Fitting an antibody Fv to a phage tail assembly chaperone

An aspartate lies near the end of a helix in the Aurunvirus tail assembly chaperone, beside an asparagine and just before a short loop. Around it, a largely helical site mixes polar and hydrophobic side chains. The binder is an antibody Fv, numbered sequentially along each chain.

Target sequence: MATSKMTRSSVEETAAAEVNNGFDFGEPEVVPVEIATGKFLYLKEPCADDLMAIAAINDDQKLTEIEATLQTICILHSPEVGGKKLSMRDAKRLTARHLKKIGEAMSVLLGSDE

Starting design: VH: QVQLQQSGPELVKPGASVKISCKASGYSHLFNKDSWVKQRPGEGPEWIGRIFRLNGSTSSTGKFKDKATLTADKSSNTAYIHLSSLTSEDSAVYFCARKVIFLPTEYWGQGTTLTVSS VL: DIQMTQSPASLSASVGEAVTITCRLSENVEDELAWYQQKQGKSPQLLVYRASFLEEGVPSRFSGSGSGTQFSLKINSLQPEDFGTYYCQHYNVSHATFGGGTKLEIK

Co-folded model of the target and the binder:
């Protein structure tokens, strides 16, 4: 799958930026994941709060490994403008093939060079 | 691809401690879980524990809580197992393995033979 | 700790035959069961995860099934390279436990 980093649409950020409280760290990187022909999920570069949540999820022994994986994906999902955030109900419909594509895309976004 | 290279064989006396390393080559990932497995000759593997790179948290089988300490060095992409108060029961091959939370794929080291002998 | 019982402990079969190995657990683990193959002198190699999903590169003659407390690994049309020892493993986000193993010898 082609995985490339792109910035989300600037429309969402142009008019509403006044709400933010001072610091502008720039837009997080977003990678597209083609889950079906012409259908994409977008995953974002995690911020520190996201990383803390992901760590807690992956130490939670009440969760199965697949549940922890799906919750992590939901945290990393970046909805398009006007789109909805991926819920666990929706994430549970992801197939093994979808999860493989998501994992490959996240390796591009989170990997470090050797 | 990730390849795991473990430190060489160890021959030690009872009561000593040993530290076995597992260095990964290839790209590094915050979501790595590095595990350790013990296998005595003629026996099946025993899972010892794992360390999660993201927050350094460890989890281990109760049998190994006072025997093994897991650590990792992010800058060298190396995981370690420290084994203390060694007895002949600790003589075994020790394997490391790496898993990423999104992918089922696992990578295994070649194993490190530990011999505890007087 | 979850108790795991593999059966049989050892098994002999000829090339071309089919075999089935079972794993029973003391607790319901849903689908969190894996199967490994280990050749003498080598590390274990993942065959099946989540009870029934084949790891990439694993031949389709391998199949896993089951859920809850009872699981099976089937190998259809055995090949010479399939001999070795097979282990089931229960796992979750932080822990894992291996079964006792099944040694598969080719007649």
């Amino acid at each position: 799958m082609a995985t490339s980093k792109m910035t989300r649409s600037s429309v969402e950020e142009t008019a509403a930026a006044e709400v933010n409280n001072g610091f502008d760290f720039g837009e997080p990187e977003v990678v597209p994941v083609e889950i079906a022909t012409g259908k994409f999920l977008y995953l974002k570069e995690p911020c520190a709060d996201d990383l803390m949540a992901i760590a807690a999820i992956n130490d939670d022994q009440k969760l199965t490994e697949i549940e922890a994986t799906l919750q992590t994906i939901c945290i990393l999902h970046s909805p398009e403008v006007g789109g909805k955030k991926l819920s666990m109900r929706d994430a549970k419909r992801l197939t093994a093939r979808h999860l493989k594509k998501i994992g490959e895309a996240m390796s591009v976004l989170l990997g470090s060079d050797e | 691809q990730v390849q795991l290279q473990q430190s060489g064989p160890e021959l030690v006396k009872p009561g000593a401690s040993v530290k076995i390393s597992c260095k990964a080559s290839g790209y590094s990932h915050l979501f790595n879980k590095d595990s350790w497995v013990k296998q005595r000759p003629g026996e099946g593997p025993e899972w010892i524990g794992r360390i999660f790179r993201l927050n350094g948290s460890t989890s281990s089988t109760g049998k190994f809580k006072d025997k093994a300490t897991l650590t990792a060095d992010k800058s060298s992409n190396t995981a370690y197992i420290h084994l203390s108060s060694l007895t002949s029961e600790d003589s075994a091959v020790y394997f490391c393995a790496r898993k990423v939370i999104f992918l089922p794929t696992e990578y295994w080291g070649q194993g490190t033979t530990l011999t505890v002998s007087s | 700790d979850i108790q795991m019982t593999q059966s049989p402990a050892s098994l002999s079969a000829s090339v071309g035959e089919a075999v089935t190995i079972t794993c029973r657990l003391s607790e319901n683990v849903e689908d969190e069961l894996a199967w490994y193959q280990q050749k003498q002198g080598k590390s274990p190699q993942l065959l099946v995860y989540r009870a029934s999903f084949l790891e990439e590169g694993v031949p389709s003659r391998f199949s896993g099934s089951g859920s809850g407390t009872q699981f099976s690994l089937k190998i259809n049309s055995l090949q010479p390279e399939d001999f070795g020892t097979y282990y089931c493993q229960h796992y979750n986000v932080s822990h894992a436990t291996f079964g006792g193993g099944t040694k598969l010898e080719i007649k």

Every structure and outcome here comes from a model's prediction, and none is a laboratory measurement.

The aspartate is target Asp59. At the start, heavy-chain Arg50 forms a salt bridge with it, while heavy-chain Asn55 and Ser57 hydrogen-bond to it. Heavy-chain Phe31, Leu54 and Phe102 cover hydrophobic parts of the helices, and the light chain lies against target Thr64 to Ile66. Each candidate is made from the running best and compared with it.

The first candidate changes heavy-chain valine 100 to asparagine, light-chain asparagine 92 to serine and light-chain valine 93 to proline. Predicted binding is stronger. In CDR-L3, valine touched target Asn58 and Asp59, whereas proline rests against Asn58, Leu63, Thr64, Glu65 and Ala68. Ser92 only grazes the target, and Asn100 makes no steady contact. The proline's broader fit may outweigh a lost hydrogen bond from light-chain Ser94 to target Gln61, though no mutation is tested alone. All three are carried forward in the new running best.

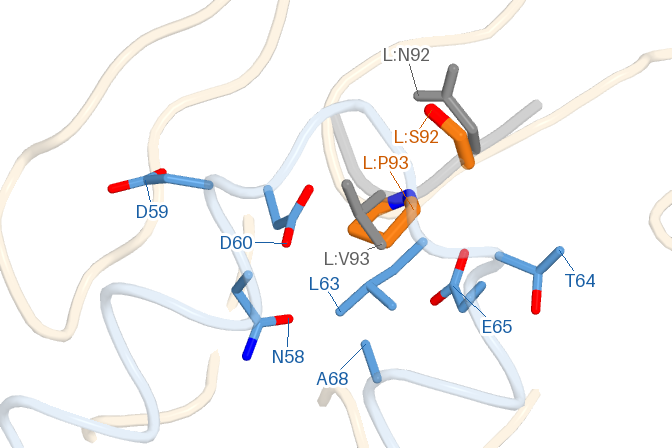
Light-chain valine 93 to proline and asparagine 92 to serine near target Asn58 and Leu63 to Glu65, with old side chains gray, new ones orange and target residues blue. These views use one predicted model apiece and draw its polar contacts as dashes; the description keeps to bonds found in a majority of the models.

Mutating heavy-chain phenylalanine 52 to arginine, in CDR-H2, is computed to be unfavorable. The ring lay against target Asn58. Arginine keeps that contact, bonds to the Asn58 backbone and adds a salt bridge to Asp59, but heavy-chain Arg50 and Lys33 lose their hydrogen bonds to Asn58. The new charge seems to compete with existing partners.

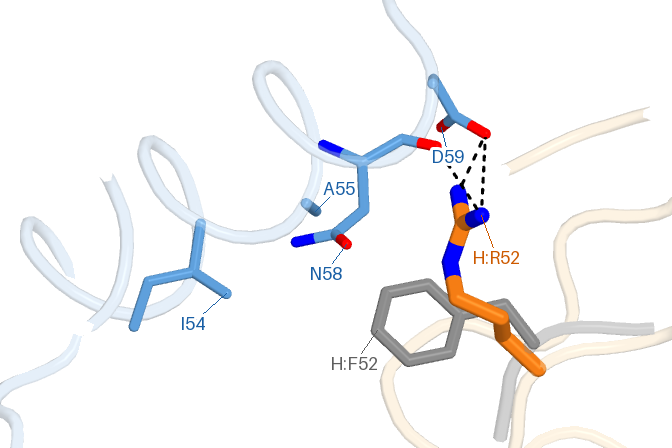
Heavy-chain phenylalanine 52 to arginine beside target Asn58 and Asp59.

With heavy-chain arginine 50 changed to tyrosine in the same loop, predicted binding is much weaker. Arginine both paired with target Asp59 and hydrogen-bonded to the Asn58 backbone. Tyrosine offers only a hydrogen bond to Asp59, apparently a poor substitute for a long, positive side chain.

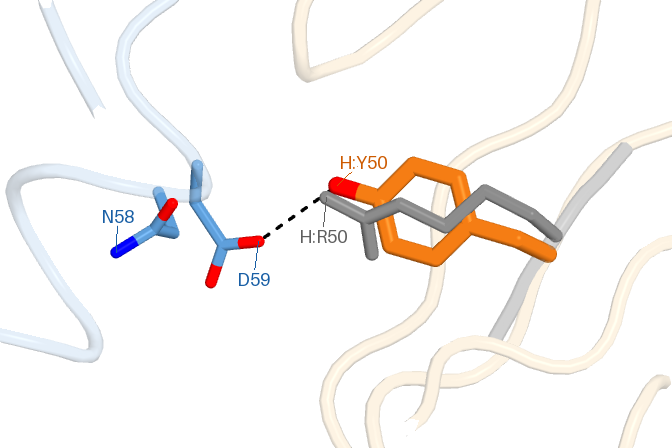
Heavy-chain arginine 50 to tyrosine beside target Asn58 and Asp59.

Heavy-chain serine 28 to isoleucine, in CDR-H1, scores below the running best. Serine by now only brushes Gly111 and Asp113 in the target's tail, and isoleucine brushes Leu110 and Gly111. Such faint contacts do not explain the loss.

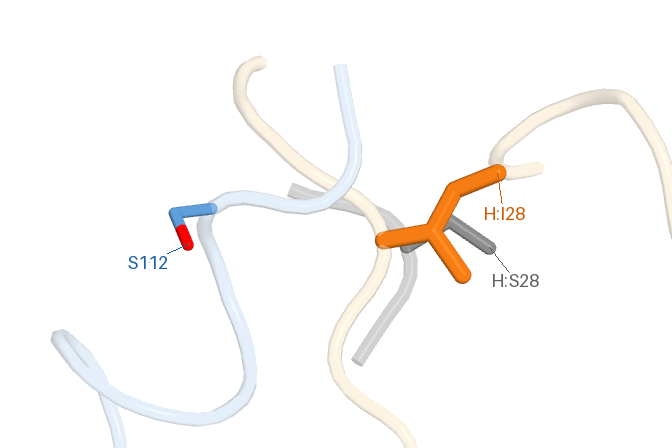
Heavy-chain serine 28 to isoleucine near target Ser112.

Changing heavy-chain leucine 54 to phenylalanine is predicted to impair binding severely. This CDR-H2 leucine fits against target Leu51, Ile54 and Ala55 on one helix face. The ring loses Leu51, and neighboring heavy-chain Asn55 comes away from Ala55, suggesting that shape matters here as well as hydrophobicity.

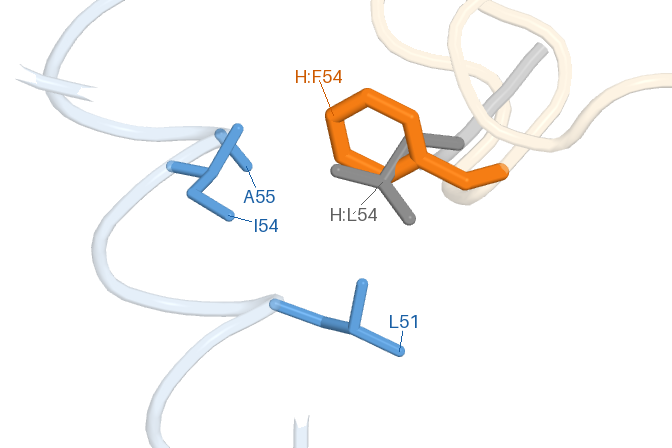
Heavy-chain leucine 54 to phenylalanine against target Leu51, Ile54 and Ala55.

The next candidate combines heavy-chain phenylalanine 102 to glutamine, light-chain glutamate 56 to tryptophan and light-chain tyrosine 91 to arginine. It scores far below the running best. The original residues supplied, respectively, CDR-H3 packing on target Thr72, Ile73, Gly103 and Met106, a CDR-L2 salt bridge to Lys100, and a CDR-L3 contact with Glu65. The model cannot place this variant reliably, so its contacts are unknown, and no single mutation can be blamed.

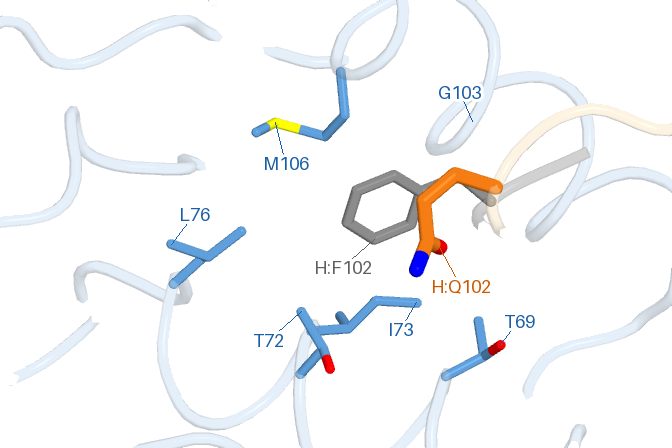
Heavy-chain phenylalanine 102 to glutamine, laid onto the earlier design's pose near target Thr72, Ile73 and Met106.

Heavy-chain serine 28 to methionine, light-chain arginine 50 to lysine and light-chain tyrosine 91 to aspartate are together predicted to be strongly deleterious. Again the model finds no dependable arrangement of the complex. The arginine had rested on target Ile66 and the tyrosine on Glu65. An aspartate might repel that glutamate, but its effect cannot be separated from the others.

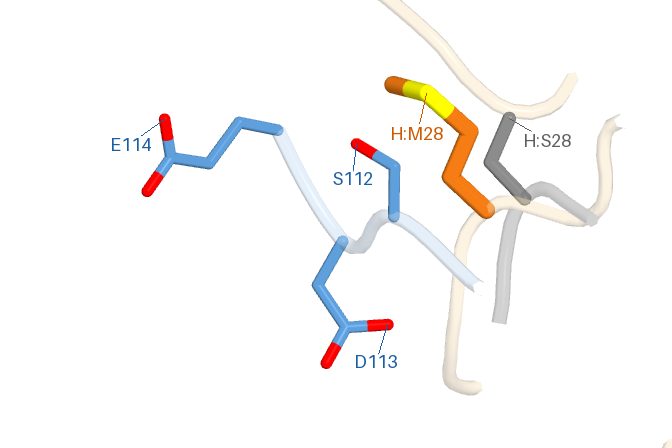
Heavy-chain serine 28 to methionine, laid onto the earlier design's pose near target Ser112, Asp113 and Glu114.

Light-chain arginine 50 to histidine, in CDR-L2, weakens predicted binding. Both side chains lie against target Ile66, and a close approach of like charges between light-chain Glu32 and target Glu65 even disappears. The contacts leave this result unexplained.

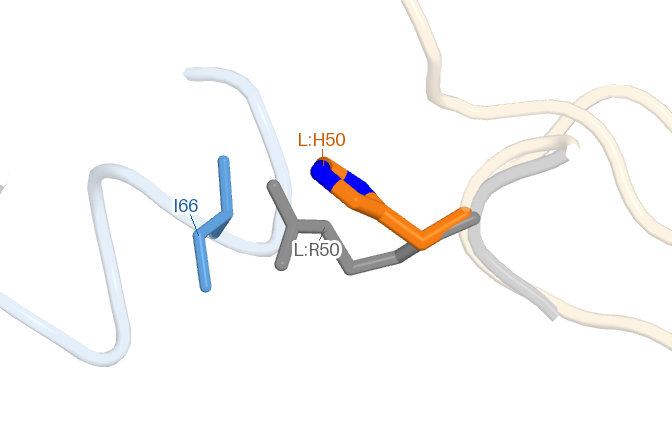
Light-chain arginine 50 to histidine beside target Ile66.

Three heavy-chain mutations come next: phenylalanine 31 to tryptophan, isoleucine 101 to leucine and phenylalanine 102 to proline. The combination is computed to be unfavorable. Tryptophan leaves target Ile54 and Leu110 for Thr69, Thr72, Ile73 and Met106, taking over much of the surface Phe102 covered, while proline sits against Leu99 and Gly103. Leucine loses the backbone hydrogen bond to Thr69. The rearranged packing apparently fails to repay what is given up.

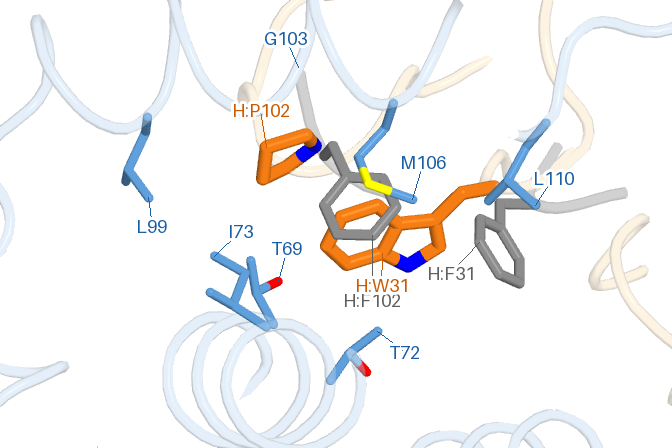
Heavy-chain phenylalanine 31 to tryptophan and phenylalanine 102 to proline near target Thr72, Ile73, Met106 and Leu110.

Heavy-chain serine 28 to glycine is predicted to be neutral, and the running best stands. Glycine still skims target Gly111. The serine side chain therefore seems to contribute little, although the isoleucine result suggests that this position does not accept everything.

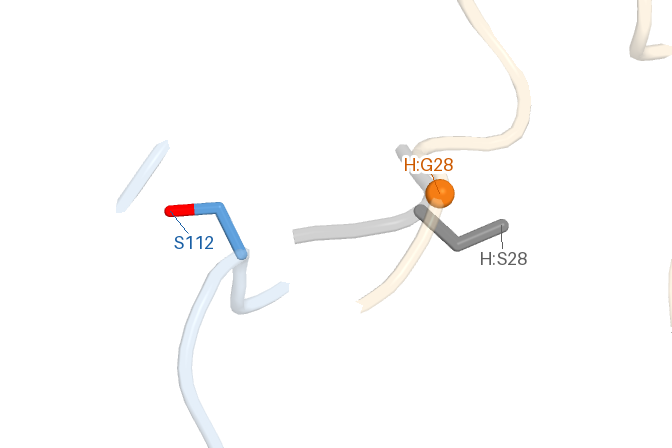
Heavy-chain serine 28 to glycine near target Ser112.

For heavy-chain arginine 50 to asparagine, predicted binding is far weaker. The short, neutral side chain keeps no steady hold on the target. Heavy-chain Lys33 takes up a bond to the target Asn58 backbone, as it did with tyrosine here, but in neither case does this appear to replace the salt bridge to Asp59.

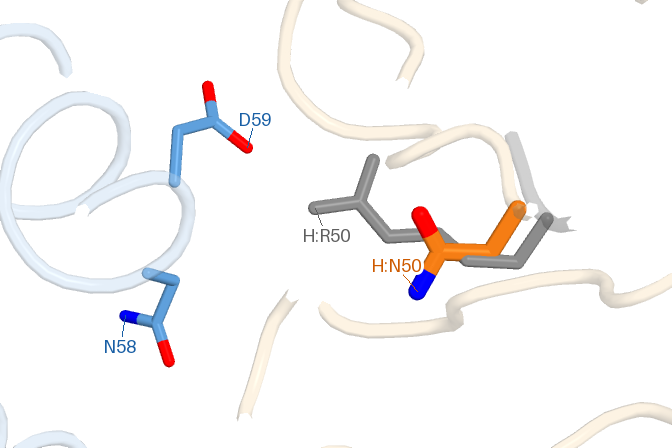
Heavy-chain arginine 50 to asparagine near target Asn58 and Asp59.

A candidate with heavy-chain leucine 54 to valine, light-chain arginine 50 to tyrosine and light-chain phenylalanine 53 to tyrosine scores far below the running best. The shorter valine retains target Leu51 and Ala55 but misses Ile54. In CDR-L2, Tyr50 scarcely reaches Ile66, while Tyr53 preserves the contact with Ala96. Looser packing in either chain could be responsible.

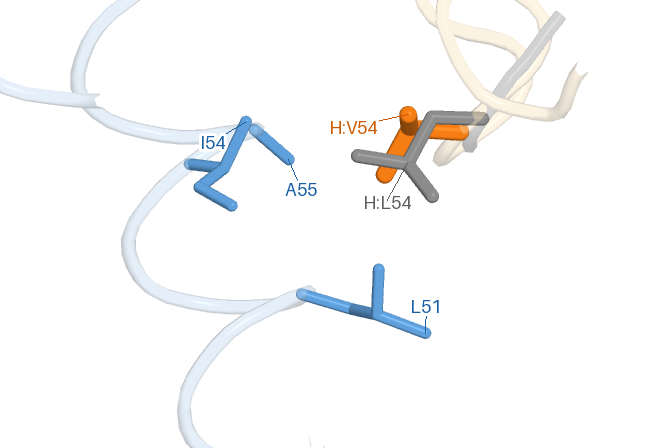
Heavy-chain leucine 54 to valine against target Leu51, Ile54 and Ala55.

Combining heavy-chain tyrosine 27 to serine, light-chain glutamate 32 to tyrosine and light-chain proline 93 to isoleucine is predicted to impair binding greatly. Position 27 lets go of target Gly111 and Asp113. In CDR-L1, the new tyrosine bonds to Thr64 but gives up the glutamate's hydrogen bonds to the Glu65 and Ile66 backbone. Isoleucine keeps only Asn58 from the proline's broad footprint. Any of these losses may contribute.

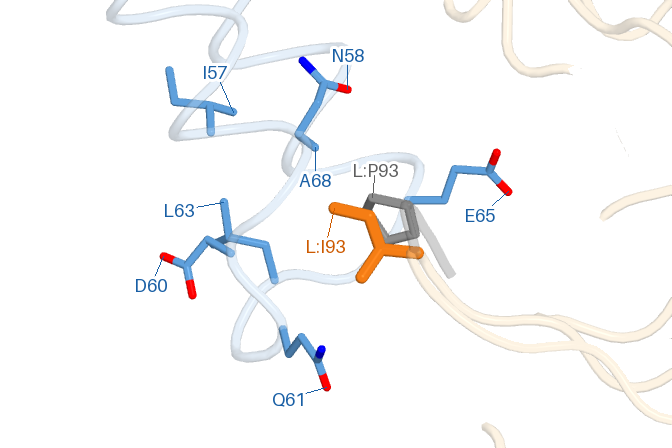
Light-chain proline 93 to isoleucine near target Asn58, Leu63, Glu65 and Ala68.

Heavy-chain isoleucine 101 to serine is predicted to be deleterious. The backbone of this CDR-H3 residue hydrogen-bonded to target Thr69, whereas serine makes only glancing contact with Thr69 and Glu65. Since the leucine variant also lost the bond, isoleucine's particular branched shape may hold the backbone in position.

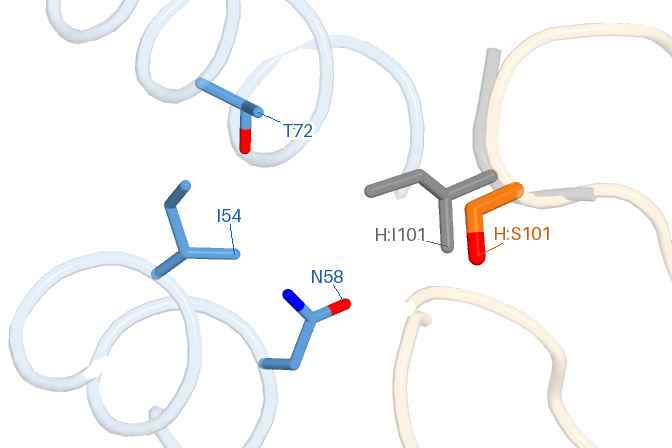
Heavy-chain isoleucine 101 to serine near target Ile54, Asn58 and Thr72.

When heavy-chain serine 57 is mutated to arginine in CDR-H2, predicted binding is weaker. A hydrogen bond to target Asp59 becomes a salt bridge, which might look like a gain. However, heavy-chain Arg50 already pairs with that carboxylate, and, as at position 52, another arginine probably crowds it.

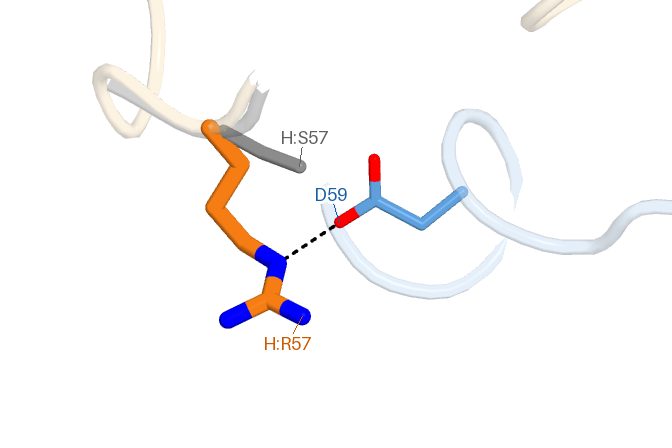
Heavy-chain serine 57 to arginine beside target Asp59.

Heavy-chain phenylalanine 102 to leucine is predicted to improve binding. Leucine keeps target Thr72 and Met106 while releasing Ile73 and Gly103. Heavy-chain Ile101 gains contact with target Asn58 as heavy-chain Lys33 withdraws from it. A smaller hydrophobic side chain may let CDR-H3 settle more comfortably between the helices, although the contacts alone do not establish this. The mutation joins the running best.

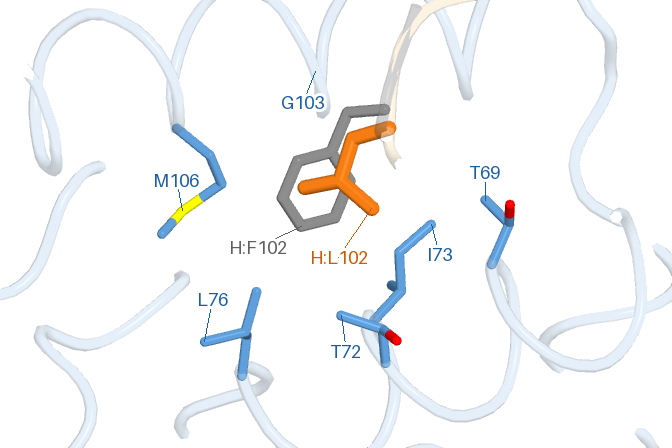
Heavy-chain phenylalanine 102 to leucine among target Thr72, Ile73, Gly103 and Met106.

Changing the adjacent heavy-chain leucine 103 to tyrosine is computed to be unfavorable. Both residues rest on target Gly103 and Glu104, so the larger ring finds no new partner, and the contacts give no clear reason for the decline.

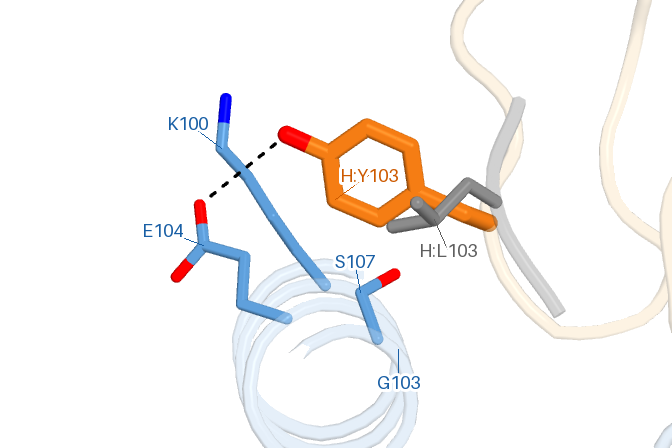
Heavy-chain leucine 103 to tyrosine against target Gly103 and Glu104.

The best design overall carries heavy-chain Asn100 and Leu102 with light-chain Ser92 and Pro93. Its interface is modelled with confidence, and its predicted binding is much stronger than that of the starting design.

Final design: VH: QVQLQQSGPELVKPGASVKISCKASGYSHLFNKDSWVKQRPGEGPEWIGRIFRLNGSTSSTGKFKDKATLTADKSSNTAYIHLSSLTSEDSAVYFCARKNILLPTEYWGQGTTLTVSS VL: DIQMTQSPASLSASVGEAVTITCRLSENVEDELAWYQQKQGKSPQLLVYRASFLEEGVPSRFSGSGSGTQFSLKINSLQPEDFGTYYCQHYSPSHATFGGGTKLEIK

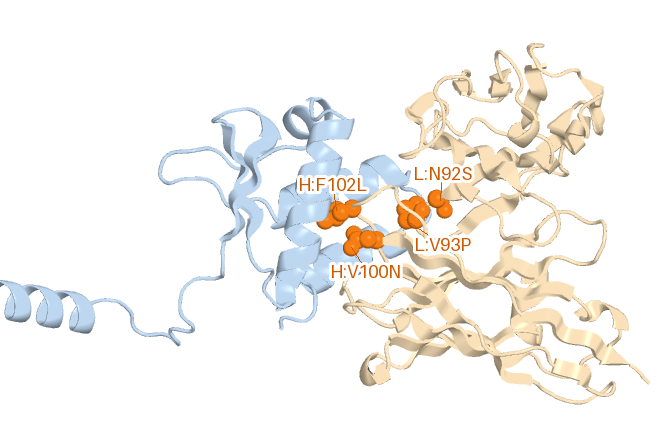
The whole final complex, with the target pale blue, the binder pale orange and side chains that differ from the start as orange spheres.

Against this target, the predictions favor a single arginine, at heavy-chain position 50, engaging target Asp59 and the Asn58 backbone, with small neutral hydrogen-bonding partners nearby. On the helices they favor aliphatic side chains of matching shape: heavy-chain Leu54 on target Leu51, Ile54 and Ala55, Ile101 by Asn58 and Thr69, Leu102 on Thr72 and Met106, and Leu103 on Gly103 and Glu104.

The preferred light chain places Arg50 on target Ile66, with Glu32, Tyr91 and Pro93 around Glu65, though those three were changed only in combinations. It also keeps the salt bridge from Glu56 to target Lys100, as the heavy chain keeps Phe31 on Ile54 and Leu110, and Lys99 paired with Glu65. The predictions argue against removing heavy-chain Arg50, adding arginines around target Asp59, replacing heavy-chain Leu54 or Leu103 with aromatic rings, or putting a bulky hydrophobic residue at heavy-chain position 28.